The binder covers a long, mostly helical face of the flagellar hook-basal body complex protein FliE from Burkholderiales, where hydrophobic side chains lie among polar and charged ones. Nothing here was tested at the bench: structures and binding outcomes alike are a model's predictions.

Target sequence: MIDAIAGISSLTETLTAAQASATGAPNGAAFLATLEREFAKVNTDVTAAETSLQQLASGEPVELHSVMITLEQARIGVQTMIQVRNRMVEAYQDLTRMQI

Starting binder: DLAERLRDFAKTIRTNLRKKKRNLKSKLLKAIKRFRKKRHHHHHDHDDDEDEEAEERFEALAEIAYELLDELEETIEAIAEFIEEMAN

Backbone model:
């Protein structure tokens, strides 16, 4: 839970630097690395949810709230990726205004 | 170069997500069949309401997980398309 919020803050700071990179700056590789890291985090959260669902199906004692929390973490990660896309659109729009 | 790297990233992610969605669907279907087989085997017992509720919760959680994979795939594809538009 707190890790998802910290991940959003870190992505926002990296997006600000990557926004400058998208305007022709040299740090596009840092943006890609951050994007890959955030996807790996989302993939890990989804995999954990899949594992918890399999354990529940096998009859193992799995706490339902833990499965729901893991799914919520994955949903926050998906929303973070949507925010990445929105920030890229904003950076592009800012470039267009600056050229005028 | 950056646009090519992001395009390769998006293609790799899309391929991996399709595999993950297919595997998840197969695992969930097997688990649902196990729940129904277990429920029918124990149905004479008075505890069938608890087994039915557990199956319903599992199915709901499984659908949420599948929906999240769909949303993630669509989001990654949209990012890749936007990057291609910027590169052109």
């Amino acid at each position: 839970m707190i890790d998802a919020i910290a991940g959003i803050s870190s992505l926002t700071e990296t997006l600000t630097a990557a926004q400058a990179s998208a305007t022709g700056a040299p740090n596009g590789a840092a943006f890609l690395a951050t994007l890959e890291r955030e996807f790996a985090k989302v993939n890990t959260d989804v995999t954990a949810a899949e594992t918890s669902l399999q354990q529940l199906a096998s009859g193992e004692p799995v706490e339902l709230h833990s499965v729901m929390i893991t799914l919520e973490q994955a949903r926050i990660g998906v929303q973070t990726m949507i925010q990445v896309r929105n920030r890229m659109v904003e950076a592009y729009q800012d470039l267009t205004r600056m050229q005028i | 170069d950056l646009a090519e790297r992001l395009r390769d990233f998006a293609k790799t992610i899309r391929t991996n997500l399709r595999k993950k969605k297919r595997n998840l669907k197969s695992k969930l279907l097997k688990a649902i069949k196990r729940f129904r087989k277990k429920r029918h085997h124990h149905h004479h017992d008075h505890d069938d309401d608890e087994d039915e509720e557990a199956e319903e919760r599992f199915e709901a959680l499984a659908e949420i997980a599948y929906e999240l994979l769909d949303e993630l795939e669509e989001t990654i594809e949209a990012i890749a398309e936007f990057i291609e538009e910027m590169a052109n």

The binder meets this face with two helices. Each variant makes swaps in the reference, the best binder so far, and is judged against it.

## Variant 1

What does T12K+A78T do to the starting binder?

Result: It scores above the start and becomes the reference. On the first helix, neither T12 nor K12 holds a steady contact. On the second, A78 has none either, but the larger threonine rests against target R85. That added packing may explain the gain, though neither swap is tested alone.

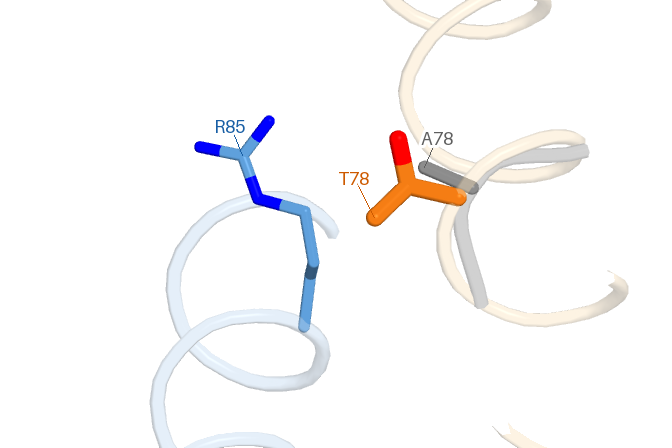
A78T beside target R85, with the old side chain gray, the new one orange and the target's residues blue. Throughout, dashed lines are the polar contacts of just the one model drawn; the discussion ignores those that don't recur across predictions.

## Variant 2

How does R34W+F82I compare?

Result: It scores level with the reference, which stays. Binder R34 hydrogen-bonds to the backbone of target A57, whereas tryptophan only grazes that area. Near the binder's far end, isoleucine keeps F82's contacts with target M88, V89 and Y92, suggesting that an aromatic ring is optional there.

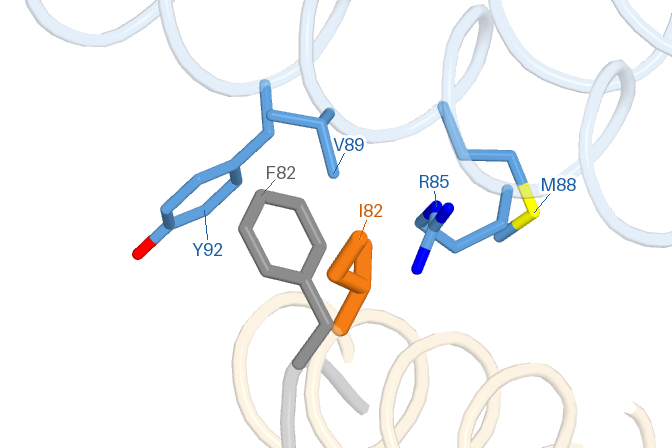
F82I with target R85, M88, V89 and Y92.

## Variant 3

What follows from L6F+R34Q?

Result: The outcome is essentially a tie. Binder F6 extends leucine's contact with target L32 to L35 and E36, but neighbouring F9 loses target L35, so packing may simply be redistributed. Glutamine at 34 gives up the backbone hydrogen bond, which again seems dispensable.

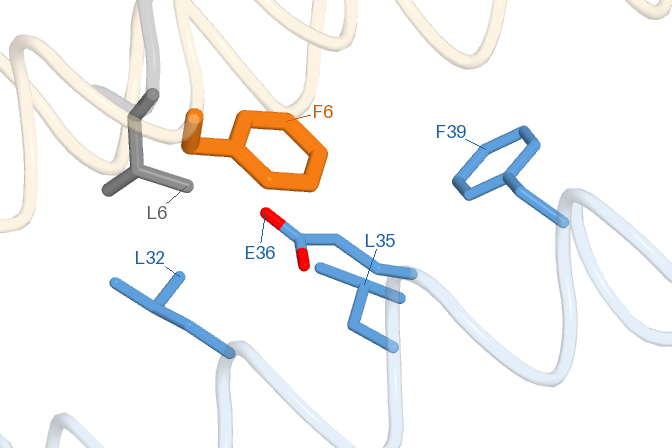
L6F with target L32, L35, E36 and F39.

## Variant 4

Where does R34S+I79S land?

Result: Below the reference. Binder S34 has no lasting contact. Binder I79 sits against target L35, R85 and M88, while the small, polar serine only brushes the first two. Since other replacements at 34 are tolerated, lost hydrophobic packing at 79 is the likelier cause.

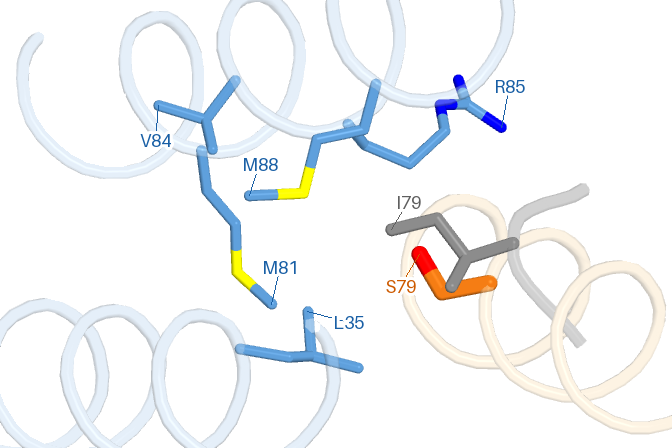
I79S with target L35, M81, V84, R85 and M88.

## Variant 5

Does K27R+E71Q change the picture?

Result: It scores about the same. Arginine keeps binder K27's contact with target Q54 and adds a salt bridge to E50, while glutamine at 71, like glutamate, only skims target V78. Losses elsewhere, including binder F9's contact with target F39, may offset the new charge pair.

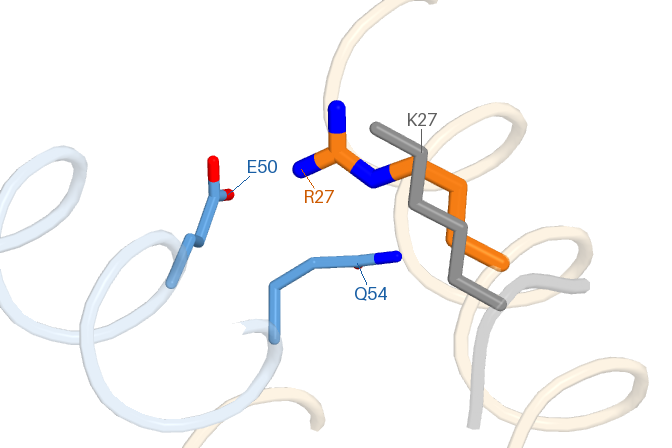
K27R with target E50 and Q54.

## Variant 6

What happens with A31P+F58L?

Result: The reference holds on a near tie. Leucine at 58 covers target L53, L56 and A57 just as phenylalanine does, so a smaller hydrophobe appears sufficient. Proline at 31 loses alanine's contact with target A57 and usually strains a helix, yet no net cost shows.

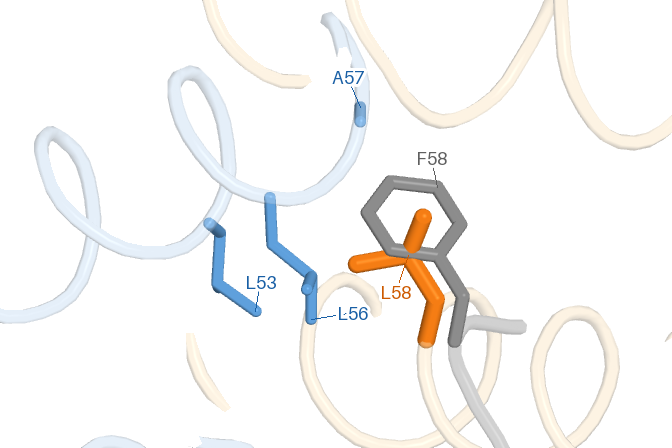
F58L with target L53, L56 and A57.

## Variant 7

How does F9D+F58L fare?

Result: This pair scores below the reference. The model cannot place it reliably, so its contacts are unknown. Binder F9 normally lies against target L35, E36 and F39, and aspartate would bring negative charge to a largely oily patch beside a glutamate. With F58L tolerated earlier, F9D is the main suspect.

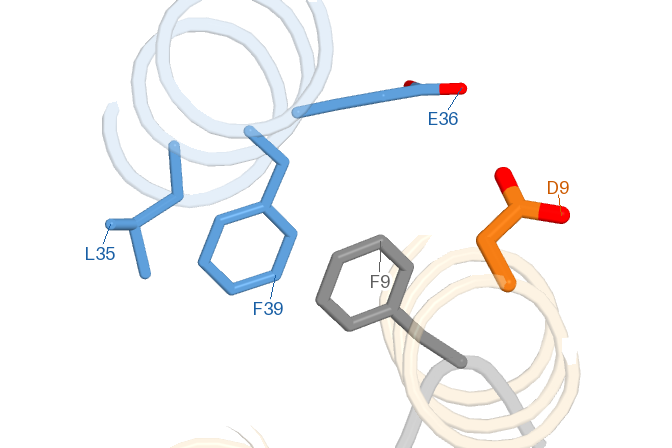
F9D with target L35, E36 and F39.

## Variant 8

What about F9H+L24Y?

Result: The variant scores below the reference, with no dependable binding arrangement. Histidine is smaller and more polar than binder F9 and may suit target L35 and F39 less well. Tyrosine adds bulk where binder L24 lightly meets target E50. Either could be responsible.

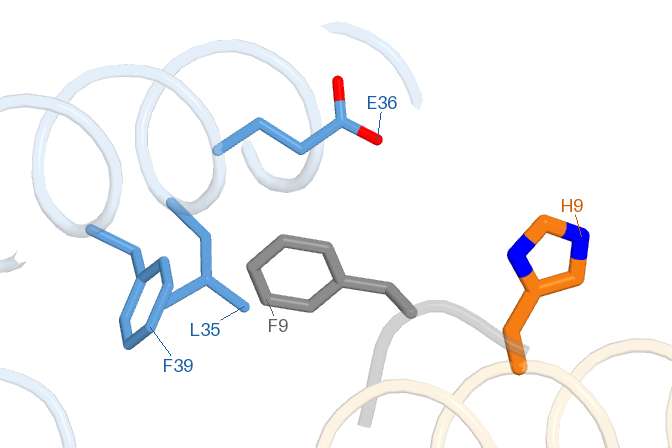
F9H with target L35, E36 and F39, the variant laid onto the earlier design's pose.

## Variant 9

What is the effect of F9Y+L72N?

Result: It scores far below the reference, and its placement is uncertain. Binder L72 nestles among target F39, V42, V78 and M81, where asparagine would probably bury an unsatisfied amide. Tyrosine adds a hydroxyl at the hydrophobic contact made by binder F9, so the blame cannot be divided.

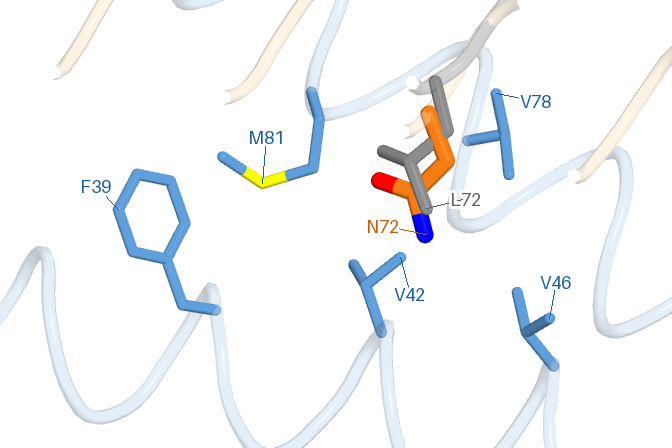
L72N with target F39, V42, V46, V78 and M81.

## Variant 10

How does F35W+L61H measure up?

Result: The two designs score alike, and the reference is kept. Tryptophan loses binder F35's contact with target A57. Histidine at 61 trades leucine's contacts with target L53, V67 and L71 for M68. New packing by binder K20 and L24 may compensate.

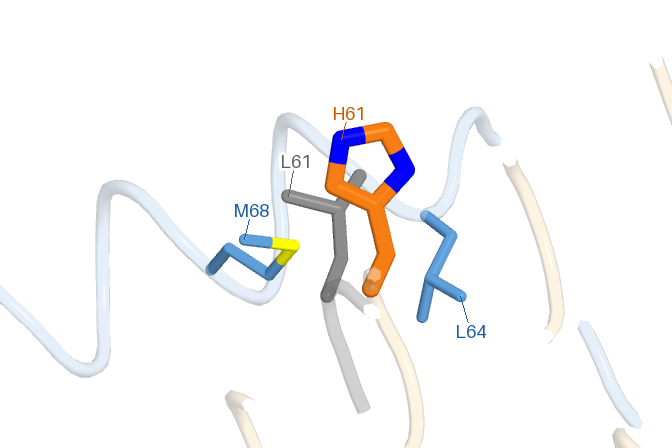
L61H with target L64 and M68, the old binder laid onto the new pose.

## Variant 11

What comes of R34G+F82E?

Result: A score below the reference. Glycine loses the hydrogen bond at 34 and may loosen the helix. Glutamate at 82 only brushes target R85 and V89, abandoning phenylalanine's packing against M88, V89 and Y92. Given the tolerance for isoleucine, this site probably needs hydrophobic bulk.

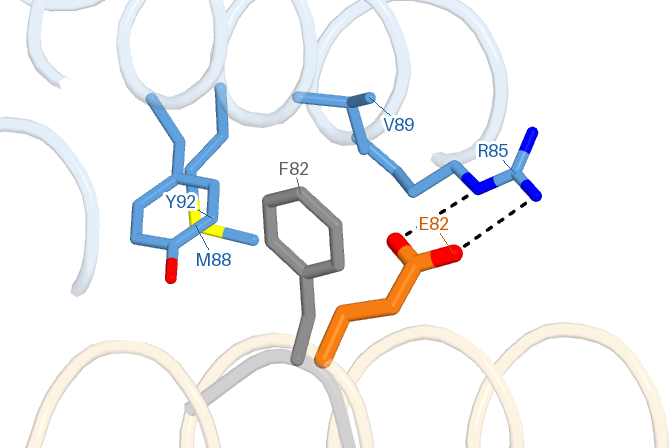
F82E with target R85, M88, V89 and Y92.

## Variant 12

Where does L24K+I79L stand?

Result: It too scores below the reference, and no trustworthy pose emerges. Lysine replaces binder L24 near target E50, and leucine reshapes the side chain facing target L35, R85 and M88. Both look chemically reasonable, and the known contacts do not explain the drop.

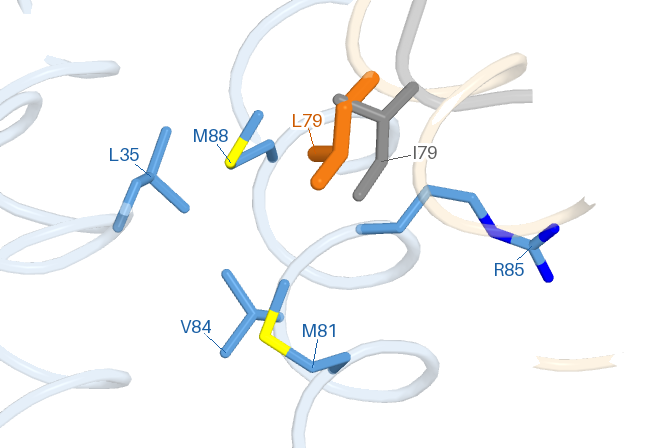
I79L with target L35, M81, V84, R85 and M88.

## Variant 13

What does K20H+E71Y do?

Result: It scores far above the reference and replaces it. Binder K20 offers a hydrogen bond to target T47 and a salt bridge to E50. Histidine instead hydrogen-bonds to target N43 and E50 while lying against V46 and E50.

Binder E71 hardly reaches target V78, but tyrosine spreads across R75, V78 and Q79 and hydrogen-bonds to Q79. Both rings combine packing with polar bonding, which plausibly suits these mixed surfaces, though their separate shares are unknown. Binder K12 and N16 also now meet target F39.

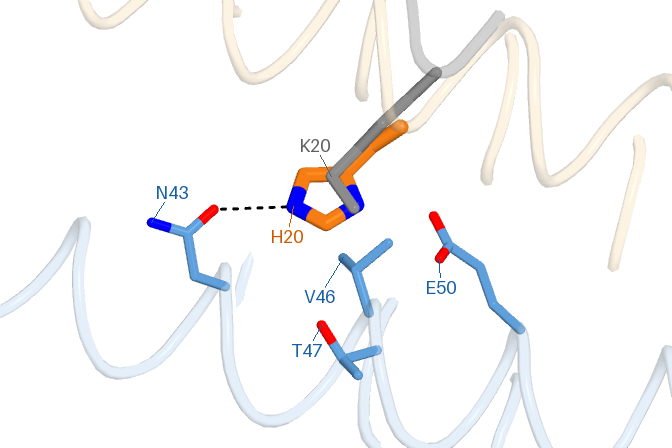
K20H with target N43, V46, T47 and E50.

## Variant 14

How does L24A+A31N perform?

Result: Far below the new reference, with no reliable pose. Binder L24 now rests on target A49 and E50, which alanine would struggle to reach. Binder A31 fits against target L56 and A57, where asparagine adds size and polarity. Either change could disrupt the fit.

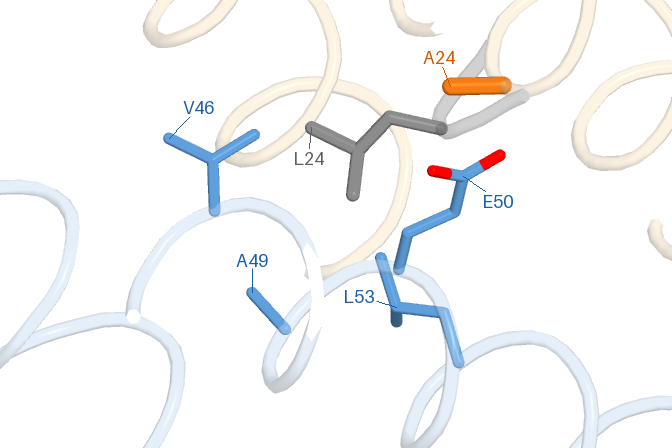
L24A with target V46, A49, E50 and L53.

## Variant 15

What is the outcome of L28M+F58Q?

Result: It scores below the reference. Methionine loosens binder L28's contact with target L53, and glutamine scarcely meets target L64, which binder F58 now covers. Nearby, binder L61 loses target L56, V67 and M68. This hydrophobic cluster seems to weaken as a whole.

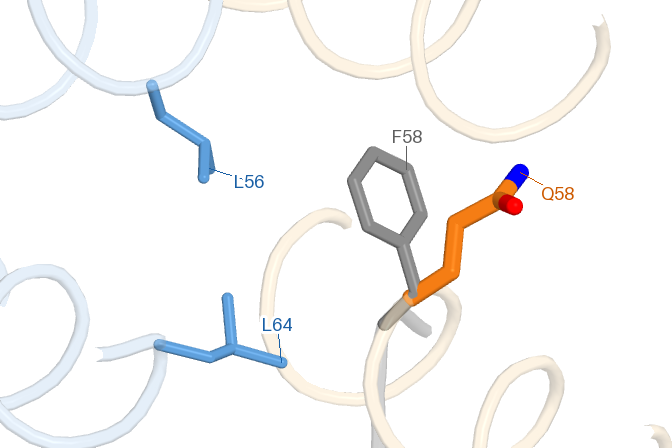
F58Q with target L56 and L64.

## Variant 16

How does N23R+I79V compare?

Result: It scores above the reference and is adopted. Like asparagine, arginine at 23 lies against target E50; its charge may help, though no salt bridge appears. Valine keeps binder I79's contacts with target M81 and R85 and adds I82, while binder T75 gains target M81. A compact hydrophobe may let the helix settle closer, but neither swap is isolated.

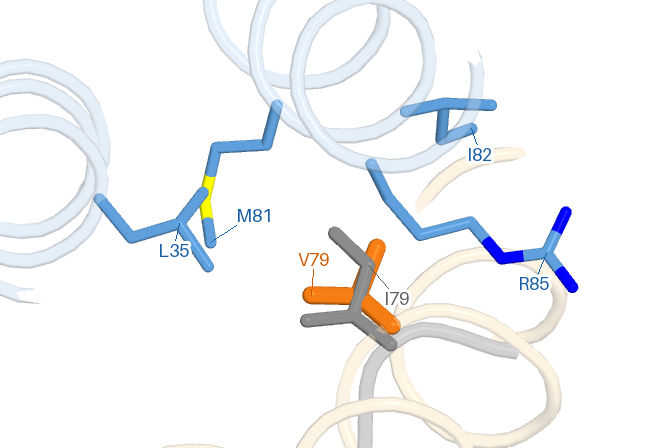
I79V with target L35, M81, I82 and R85.

## What this target wants

The best design carries T12K+K20H+N23R+E71Y+A78T+I79V. It scores far above the start, with a confidently predicted interface.

Final binder: DLAERLRDFAKKIRTNLRKHKRRLKSKLLKAIKRFRKKRHHHHHDHDDDEDEEAEERFEALAEIAYELLDYLEETIETVAEFIEEMAN

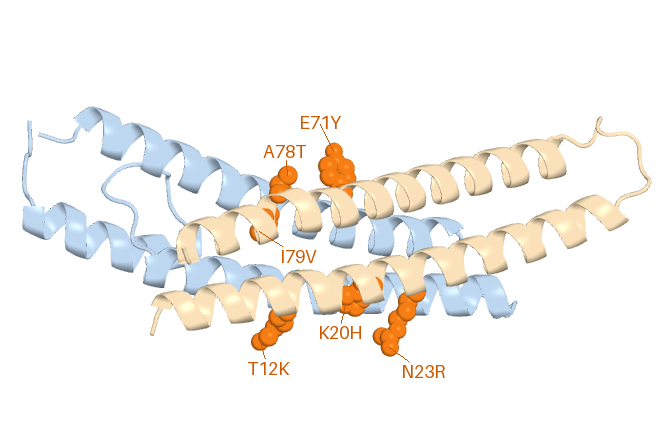
The whole final complex, with the target pale blue, the binder pale orange and side chains that differ from the start as orange spheres.

The predictions favor a hydrophobic strip along both binder helices, with the caveat that every swap is tested in a pair. That strip includes phenylalanine at 9 against target L35 and F39, leucine at 24 near target A49, and phenylalanine or leucine at 58. It continues with leucine at 72, valine or isoleucine at 79, and phenylalanine or isoleucine at 82 against target M88 and V89.

Where the surface is mixed, they favor rings that also hydrogen-bond: histidine at 20 facing target N43 and E50, together with tyrosine at 71 facing target Q79. Binder position 34 appears permissive, and an extra salt bridge from 27 brings no evident gain. The changes to avoid are polar or charged replacements at binder positions 9, 58, 72, 79 and 82, and departures from leucine at 24, all of which occur in variants with weaker predicted binding.